# Fitting a helical minibinder to a bacterial HEPN domain protein

The site on this bacterial HEPN domain-containing protein mixes aromatic and aliphatic side chains with hydroxyls and carboxylates. A binder has to cover the greasy surface while compensating any polar group it takes out of water. Ours is a three-helix minibinder of 66 residues.

Target sequence: MSVDSNYIKDWIDKADHDLGSAKLIFLNIPEYFDTIAFHCQQATEKYIKSTLIFYEIEFLRTHDLIYLLDLLSGKIEIDEDTYIWQLD

Starting binder: SSEEFLRTLAEIVYAQSRLVSILKGRNPELAREIKRKQQELIEEIISYYGEISLESVERRAREIAQ

All structures and binding effects here are computed rather than measured, so they may be mistaken. Each design is made from, and compared with, the parent sequence, meaning the best binder so far. Residues belong to the binder unless identified as the target's.

## 1. R18L + L41W

Arg18 touches target Leu69, forms a salt bridge with target Asp70 and hydrogen-bonds to target Ser73. Leu41 rests against target Leu19, Ala22 and Lys23. Predicted binding is greatly diminished by this pair. No reliable pose emerges, so lost polar bonds and crowding by tryptophan are only possible explanations.

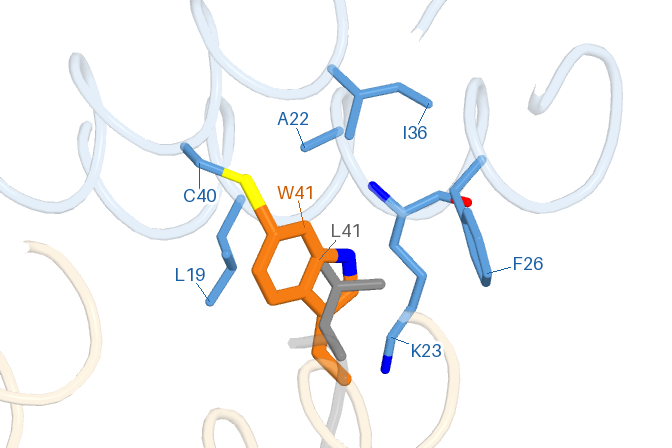
L41W near target Leu19, Ala22 and Lys23, with the old side chain gray, the new one orange and target residues blue. Here and below, any dashes link polar atoms that lie close in one sampled model; the text goes by what most predictions agree on, which may be fewer bonds.

## 2. L41M + Y48F

Leu41 changes alongside Tyr48, which lies on target Phe26 and Pro30. Next to the parent sequence, this variant is predicted to bind far worse. Phe48 keeps both partners, but Met41 retains only target Lys23, and the binder shifts. Branched leucine probably fills this patch better than flexible methionine.

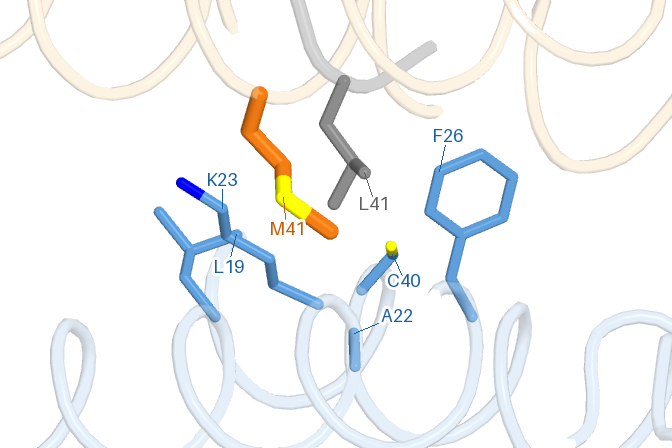
L41M beside target Leu19, Ala22 and Lys23.

## 3. L19E + K35N

Binder Leu19 sits against target Tyr47, Ile48 and Thr51, while Lys35 pairs with target Asp88. Relative to the parent sequence, the mutations greatly weaken the modelled association. Glu19 loses target Thr51, and Asn35 finds no lasting partner. Placing a carboxylate among largely nonpolar neighbors is a likely cost.

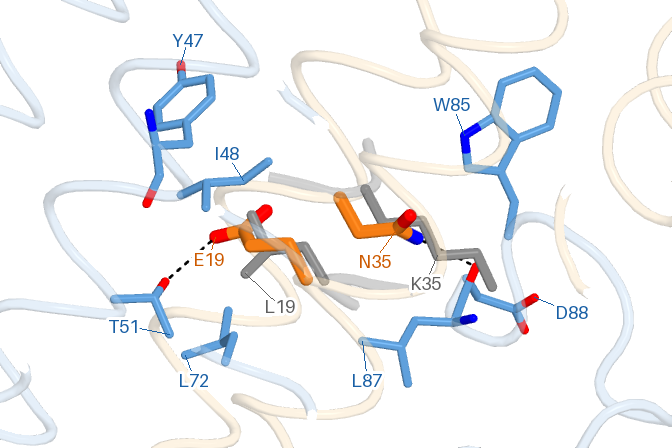
L19E and K35N with target Tyr47, Ile48, Thr51 and Asp88.

## 4. R18L + Y48V

Here Arg18, the partner of target Asp70, changes with Tyr48, which covers target Phe26 and Pro30. Computed binding is sharply diminished. The binder cannot be placed with confidence, but valine plausibly lacks the ring's reach, and leucine cannot make arginine's polar bonds.

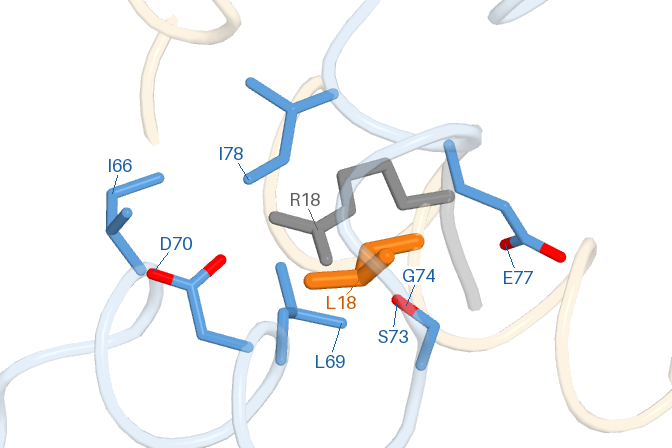
R18L laid onto the parent's pose, near target Leu69, Asp70 and Ser73.

## 5. E43D + E58A

Glu43 grazes target Trp85, and Glu58, in the third helix, leans on target Ile84. This variant is expected to bind worse than the parent sequence. Neither shorter replacement holds a contact, and Ser17 and Gln39 let go of the same target residues, suggesting that this edge loosens.

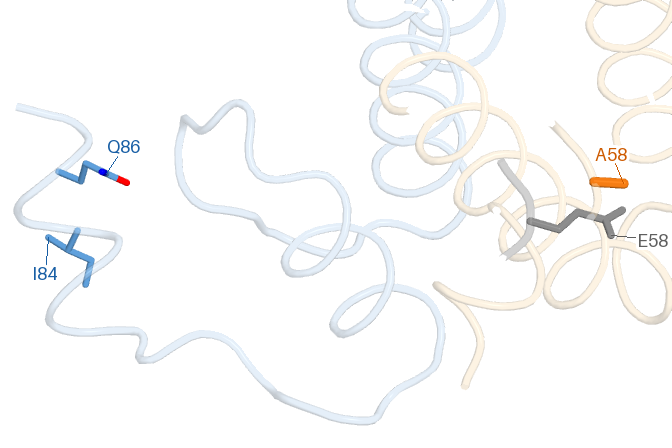
E58A beside target Ile84 and Gln86.

## 6. F5Y + R18L

Phe5 covers target Phe33 and Ala37, while Arg18 engages target Leu69, Asp70 and Ser73. The mutations greatly weaken the predicted association. As in the other R18L designs, there is no dependable pose. That casts suspicion on leucine beside this polar patch, although it is never tested alone.

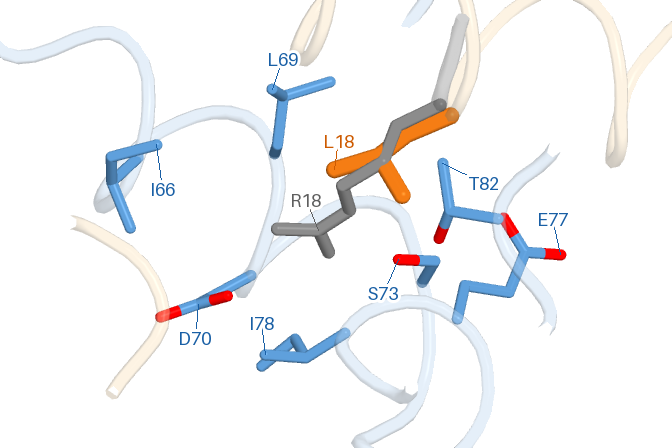
R18L superimposed on the parent's pose, with target Leu69, Asp70 and Ser73.

## 7. E44I + Y49H

Glu44 touches target Phe26. Tyr49, in a loop, lies against target Phe33 and hydrogen-bonds to the backbone of target Pro30. Predicted binding falls steeply with these mutations. Ile44 keeps its partner, but His49 disengages and the binder moves. Histidine may be too short to do tyrosine's two jobs.

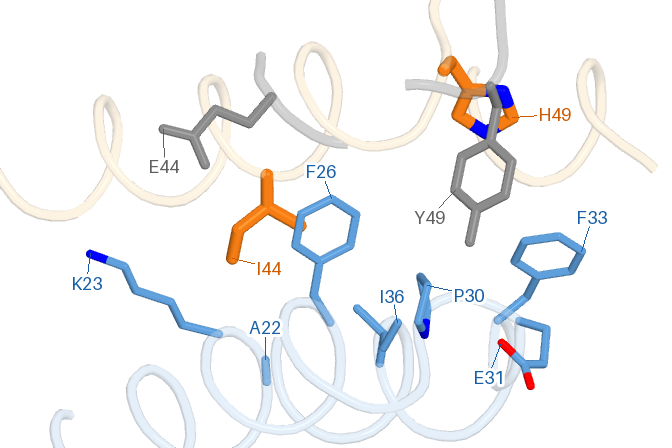
Y49H and E44I with target Phe26, Pro30 and Phe33.

## 8. E44P + R62Y

Glu44 meets target Phe26 from the second helix, while Arg62 only brushes target Ile84. Next to the parent sequence, the variant is modelled to bind worse. In a shifted pose, Pro44 hardly reaches its partner and Tyr62 has none. Proline lacks a backbone NH and may distort the helix.

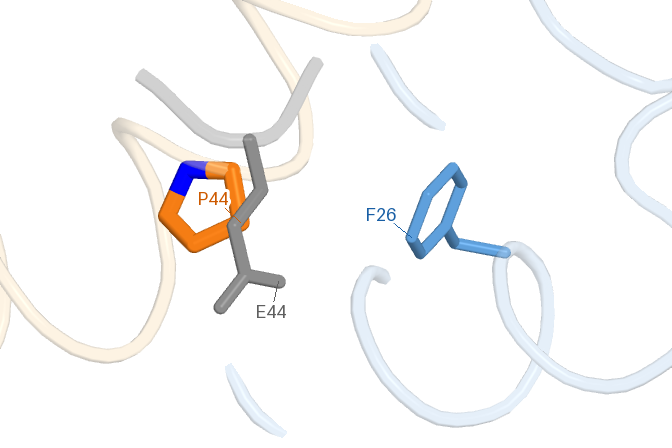
E44P beside target Phe26.

## 9. I12Y + I34V

Ile12 fits against target Cys40 and Gln41, and Ile34 against target Tyr47. The pair greatly weakens the computed association. With no trustworthy pose, contacts cannot explain this, though tyrosine may be too bulky for position 12.

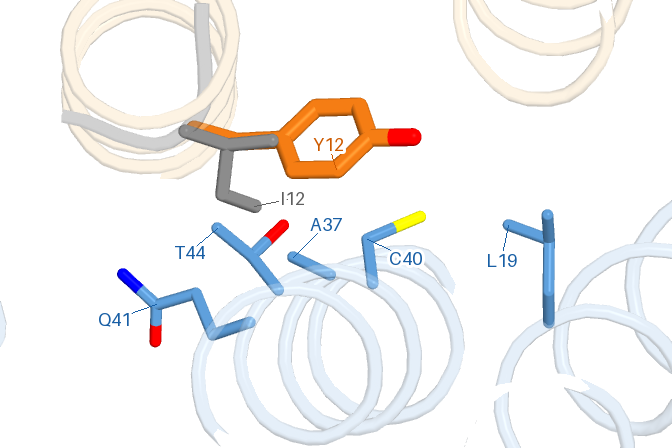
I12Y near target Ala37, Cys40, Gln41 and Thr44.

## 10. K35R + Y49R

This design alters Lys35, paired with target Asp88, and Tyr49, which spans target Pro30 and Phe33. Predicted binding is diminished. Arg35 loses the salt bridge despite keeping the charge, while Arg49 loses the backbone hydrogen bond and only skims target Phe33. A flexible cation seems a poor substitute for the phenol ring.

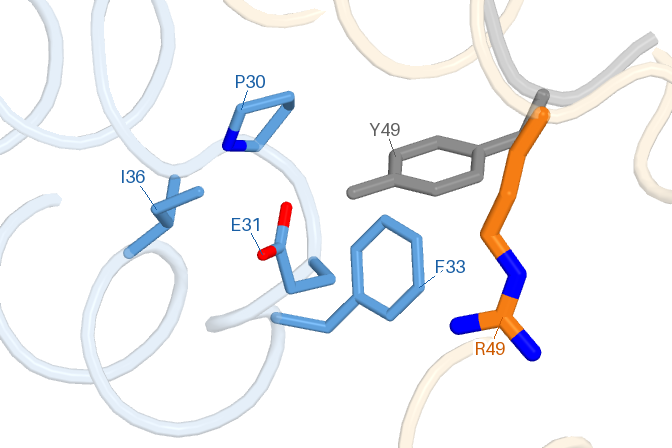
Y49R near target Pro30 and Phe33.

## 11. I12M + Q16F

Ile12 contacts target Cys40 and Gln41, and one turn along, Gln16 contacts target Trp85. This variant is predicted to bind far worse than the parent sequence. Met12 keeps only target Cys40, Phe16 switches to target Thr44 and Tyr47, and Ala15 leaves target Leu65. The added bulk may displace the first helix.

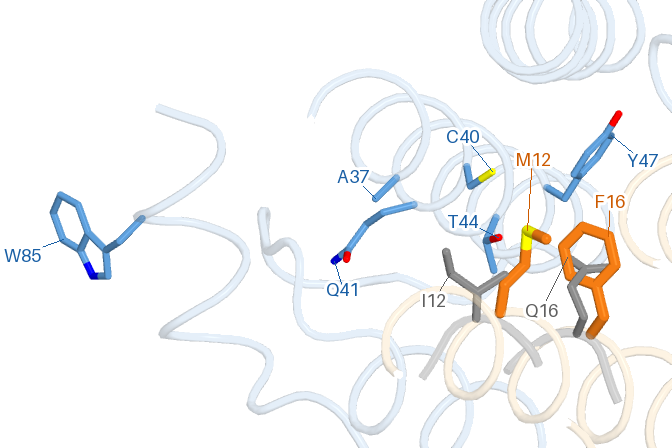
I12M and Q16F with target Cys40, Thr44, Tyr47 and Trp85.

## 12. S1M + Q38L

Ser1 lightly touches target Phe33 and Asp34. Gln38 lies against target Leu19 and Tyr47 and hydrogen-bonds to target Thr44. The mutations leave the modelled association about the same. Met1 settles on target Phe33, and Leu38 keeps the packing without the hydrogen bond. The pose shifts and Lys35 loses its salt bridge, so nonpolar gains may offset polar losses. The starting binder remains the parent sequence.

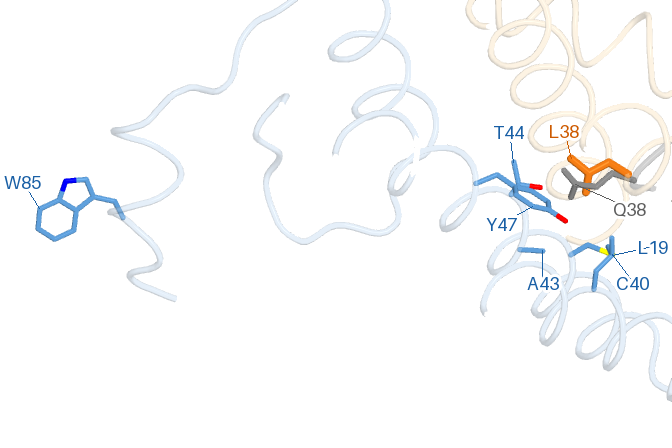
Q38L among target Leu19, Thr44 and Tyr47.

## 13. Q16N + L41H

Here Gln16, on target Trp85, changes with Leu41, on target Leu19, Ala22 and Lys23. Expected binding is greatly diminished. The binder shifts, Asn16 trades target Trp85 for a hydrogen bond to target Thr44, and His41 loses target Ala22. The new bond apparently cannot repay the lost packing.

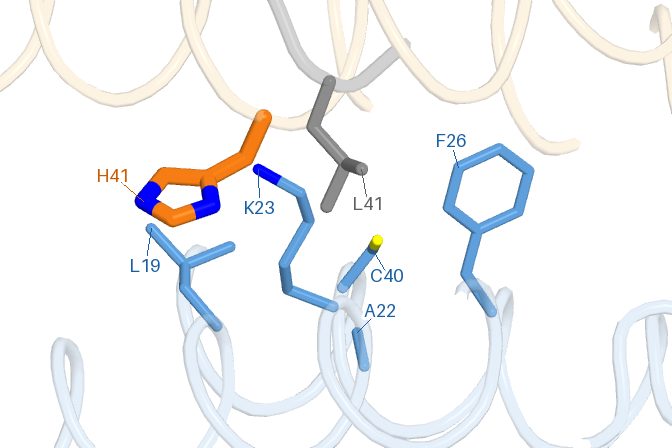
L41H beside target Leu19, Ala22 and Lys23.

## 14. Q16V + Q39R

Both glutamines touch target Trp85, from different helices. Next to the parent sequence, this variant is predicted to bind better. Both replacements keep that contact, while Val16 adds target Thr44 and Arg39 hydrogen-bonds to the backbone of target Trp85. Compact nonpolar packing, a longer hydrogen-bond donor or both could be responsible. This becomes the parent sequence.

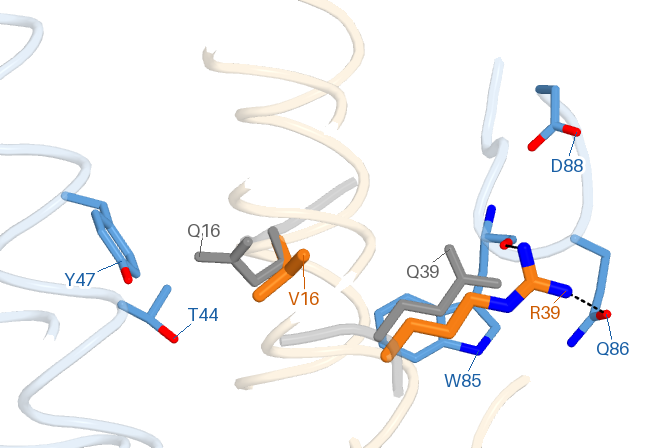
Q39R and Q16V with target Thr44, Trp85 and Gln86.

## 15. Q38M + Y48F

Gln38 contacts target Leu19, Tyr47 and Thr44, while Tyr48 covers target Phe26 and Pro30. Relative to the new parent sequence, the pair strengthens the computed association. Met38 gives up the hydrogen bond but keeps the packing, Phe48 keeps both partners, and Ile42 gains contact with target Cys40.

Both mutations remove polar groups, which may make burial cheaper, and both are carried forward. Since Y48F also appears in design 2, L41M looks the likelier cause of that loss.

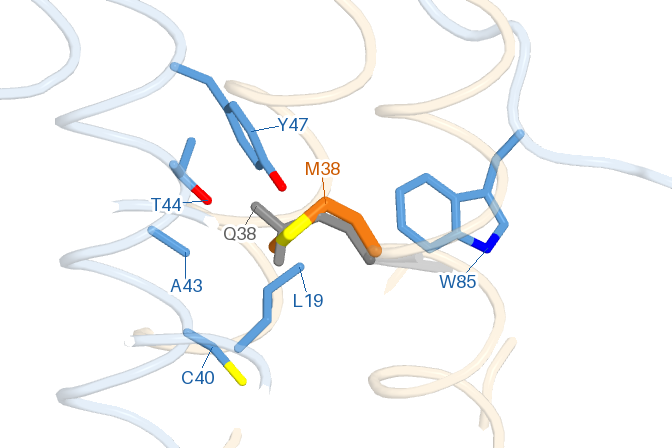
Q38M among target Leu19, Thr44 and Tyr47.

## 16. F5R + R18Q

This design replaces Phe5, on target Phe33 and Ala37, and Arg18, on target Leu69, Asp70 and Ser73. Predicted binding is essentially unaffected, and the parent sequence stays. Arg5 retains only target Phe33 and Gln18 only target Leu69, but Thr8 and Leu9 now reach target Phe33, perhaps compensating. The salt bridge thus seems dispensable here, and glutamine may suit the polar surroundings better than leucine.

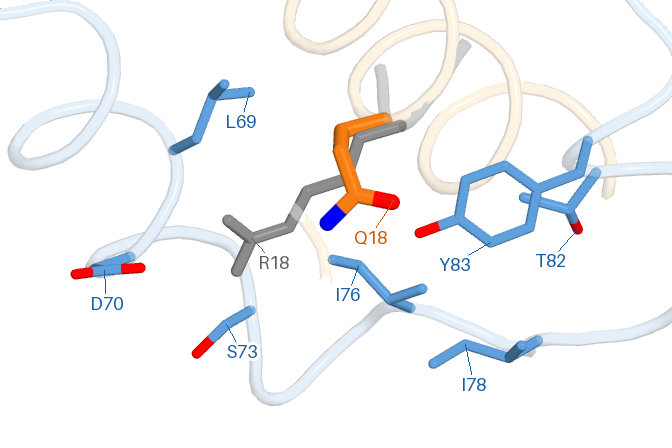
R18Q near target Leu69, Asp70 and Ser73.

## 17. F5K + L19Y

Phe5 rests on target Phe33 and Ala37, and binder Leu19 on target Tyr47, Ile48 and Thr51. The variant is modelled to bind better than the parent sequence. Tyr19 keeps those neighbors, adds target Leu72, and hydrogen-bonds to target Thr51 and the backbone of target Tyr47. Lys5 stays on target Phe33, joined by Thr8 and Leu9.

Unlike glutamate, tyrosine offers hydrogen bonding without a charge, which probably suits this patch, although its effect is not separated from F5K. Both mutations are kept.

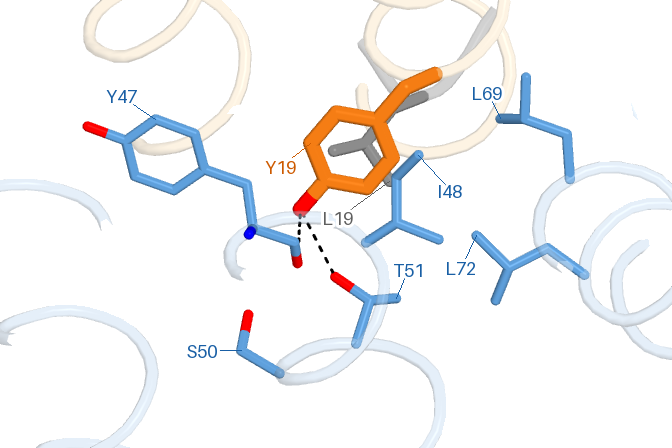
L19Y among target Tyr47, Ile48, Thr51 and Leu72.

## 18. I12D + V16A

Ile12 now touches target Ala37, Cys40 and Gln41, and Val16 touches target Thr44 and Trp85. The mutations do not appreciably alter the predicted association and are not kept. Asp12 loses target Ala37 but hydrogen-bonds to target Thr44, Ala16 retains target Trp85, and Glu44 gains a salt bridge with target Lys23. New polar bonds may balance the reduced packing.

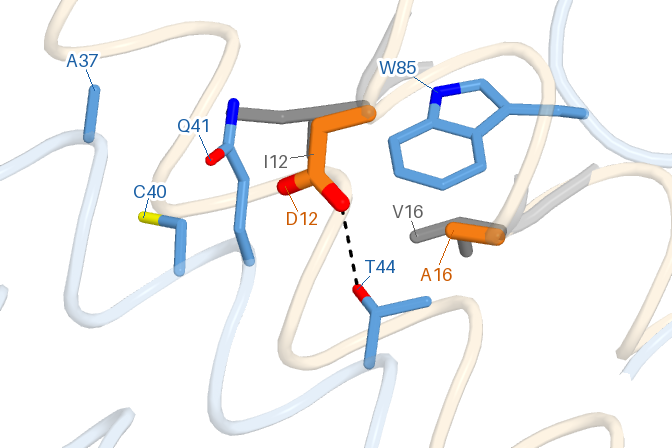
I12D and V16A with target Cys40, Gln41, Thr44 and Trp85.

## The final binder and what the target favors

Design 17 is the best overall. It carries F5K + Q16V + L19Y + Q38M + Q39R + Y48F and is predicted to bind far better than the start.

Final binder: SSEEKLRTLAEIVYAVSRYVSILKGRNPELAREIKRKMRELIEEIISFYGEISLESVERRAREIAQ

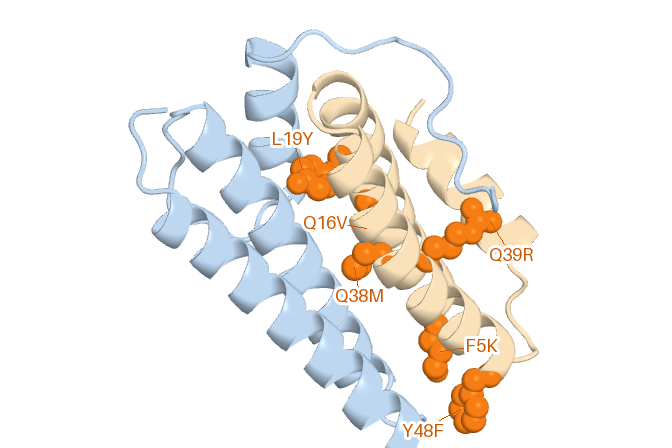
The final complex, with the target pale blue, the binder pale orange and side chains that differ from the start as orange spheres.

The first two helices carry most of the interface. Because mutations come in pairs, preferences at single positions remain inferences.

On the first helix, the predictions favor tyrosine at 19, combining packing with hydrogen bonds around target Tyr47 and Thr51. They favor compact side chains at 12 and 16, and arginine or glutamine at 18. Position 5 accepts a long cationic side chain against target Phe33.

On the second helix and the loop after it, they favor methionine at 38, arginine at 39 to reach the backbone of target Trp85, and leucine at 41. An aromatic ring at 48 and tyrosine at 49 cover target Phe26, Pro30 and Phe33.

The predictions argue against larger side chains at 12, phenylalanine or asparagine at 16, leucine at 18, glutamate at 19, proline within the second helix, and replacing Leu41 or Tyr49.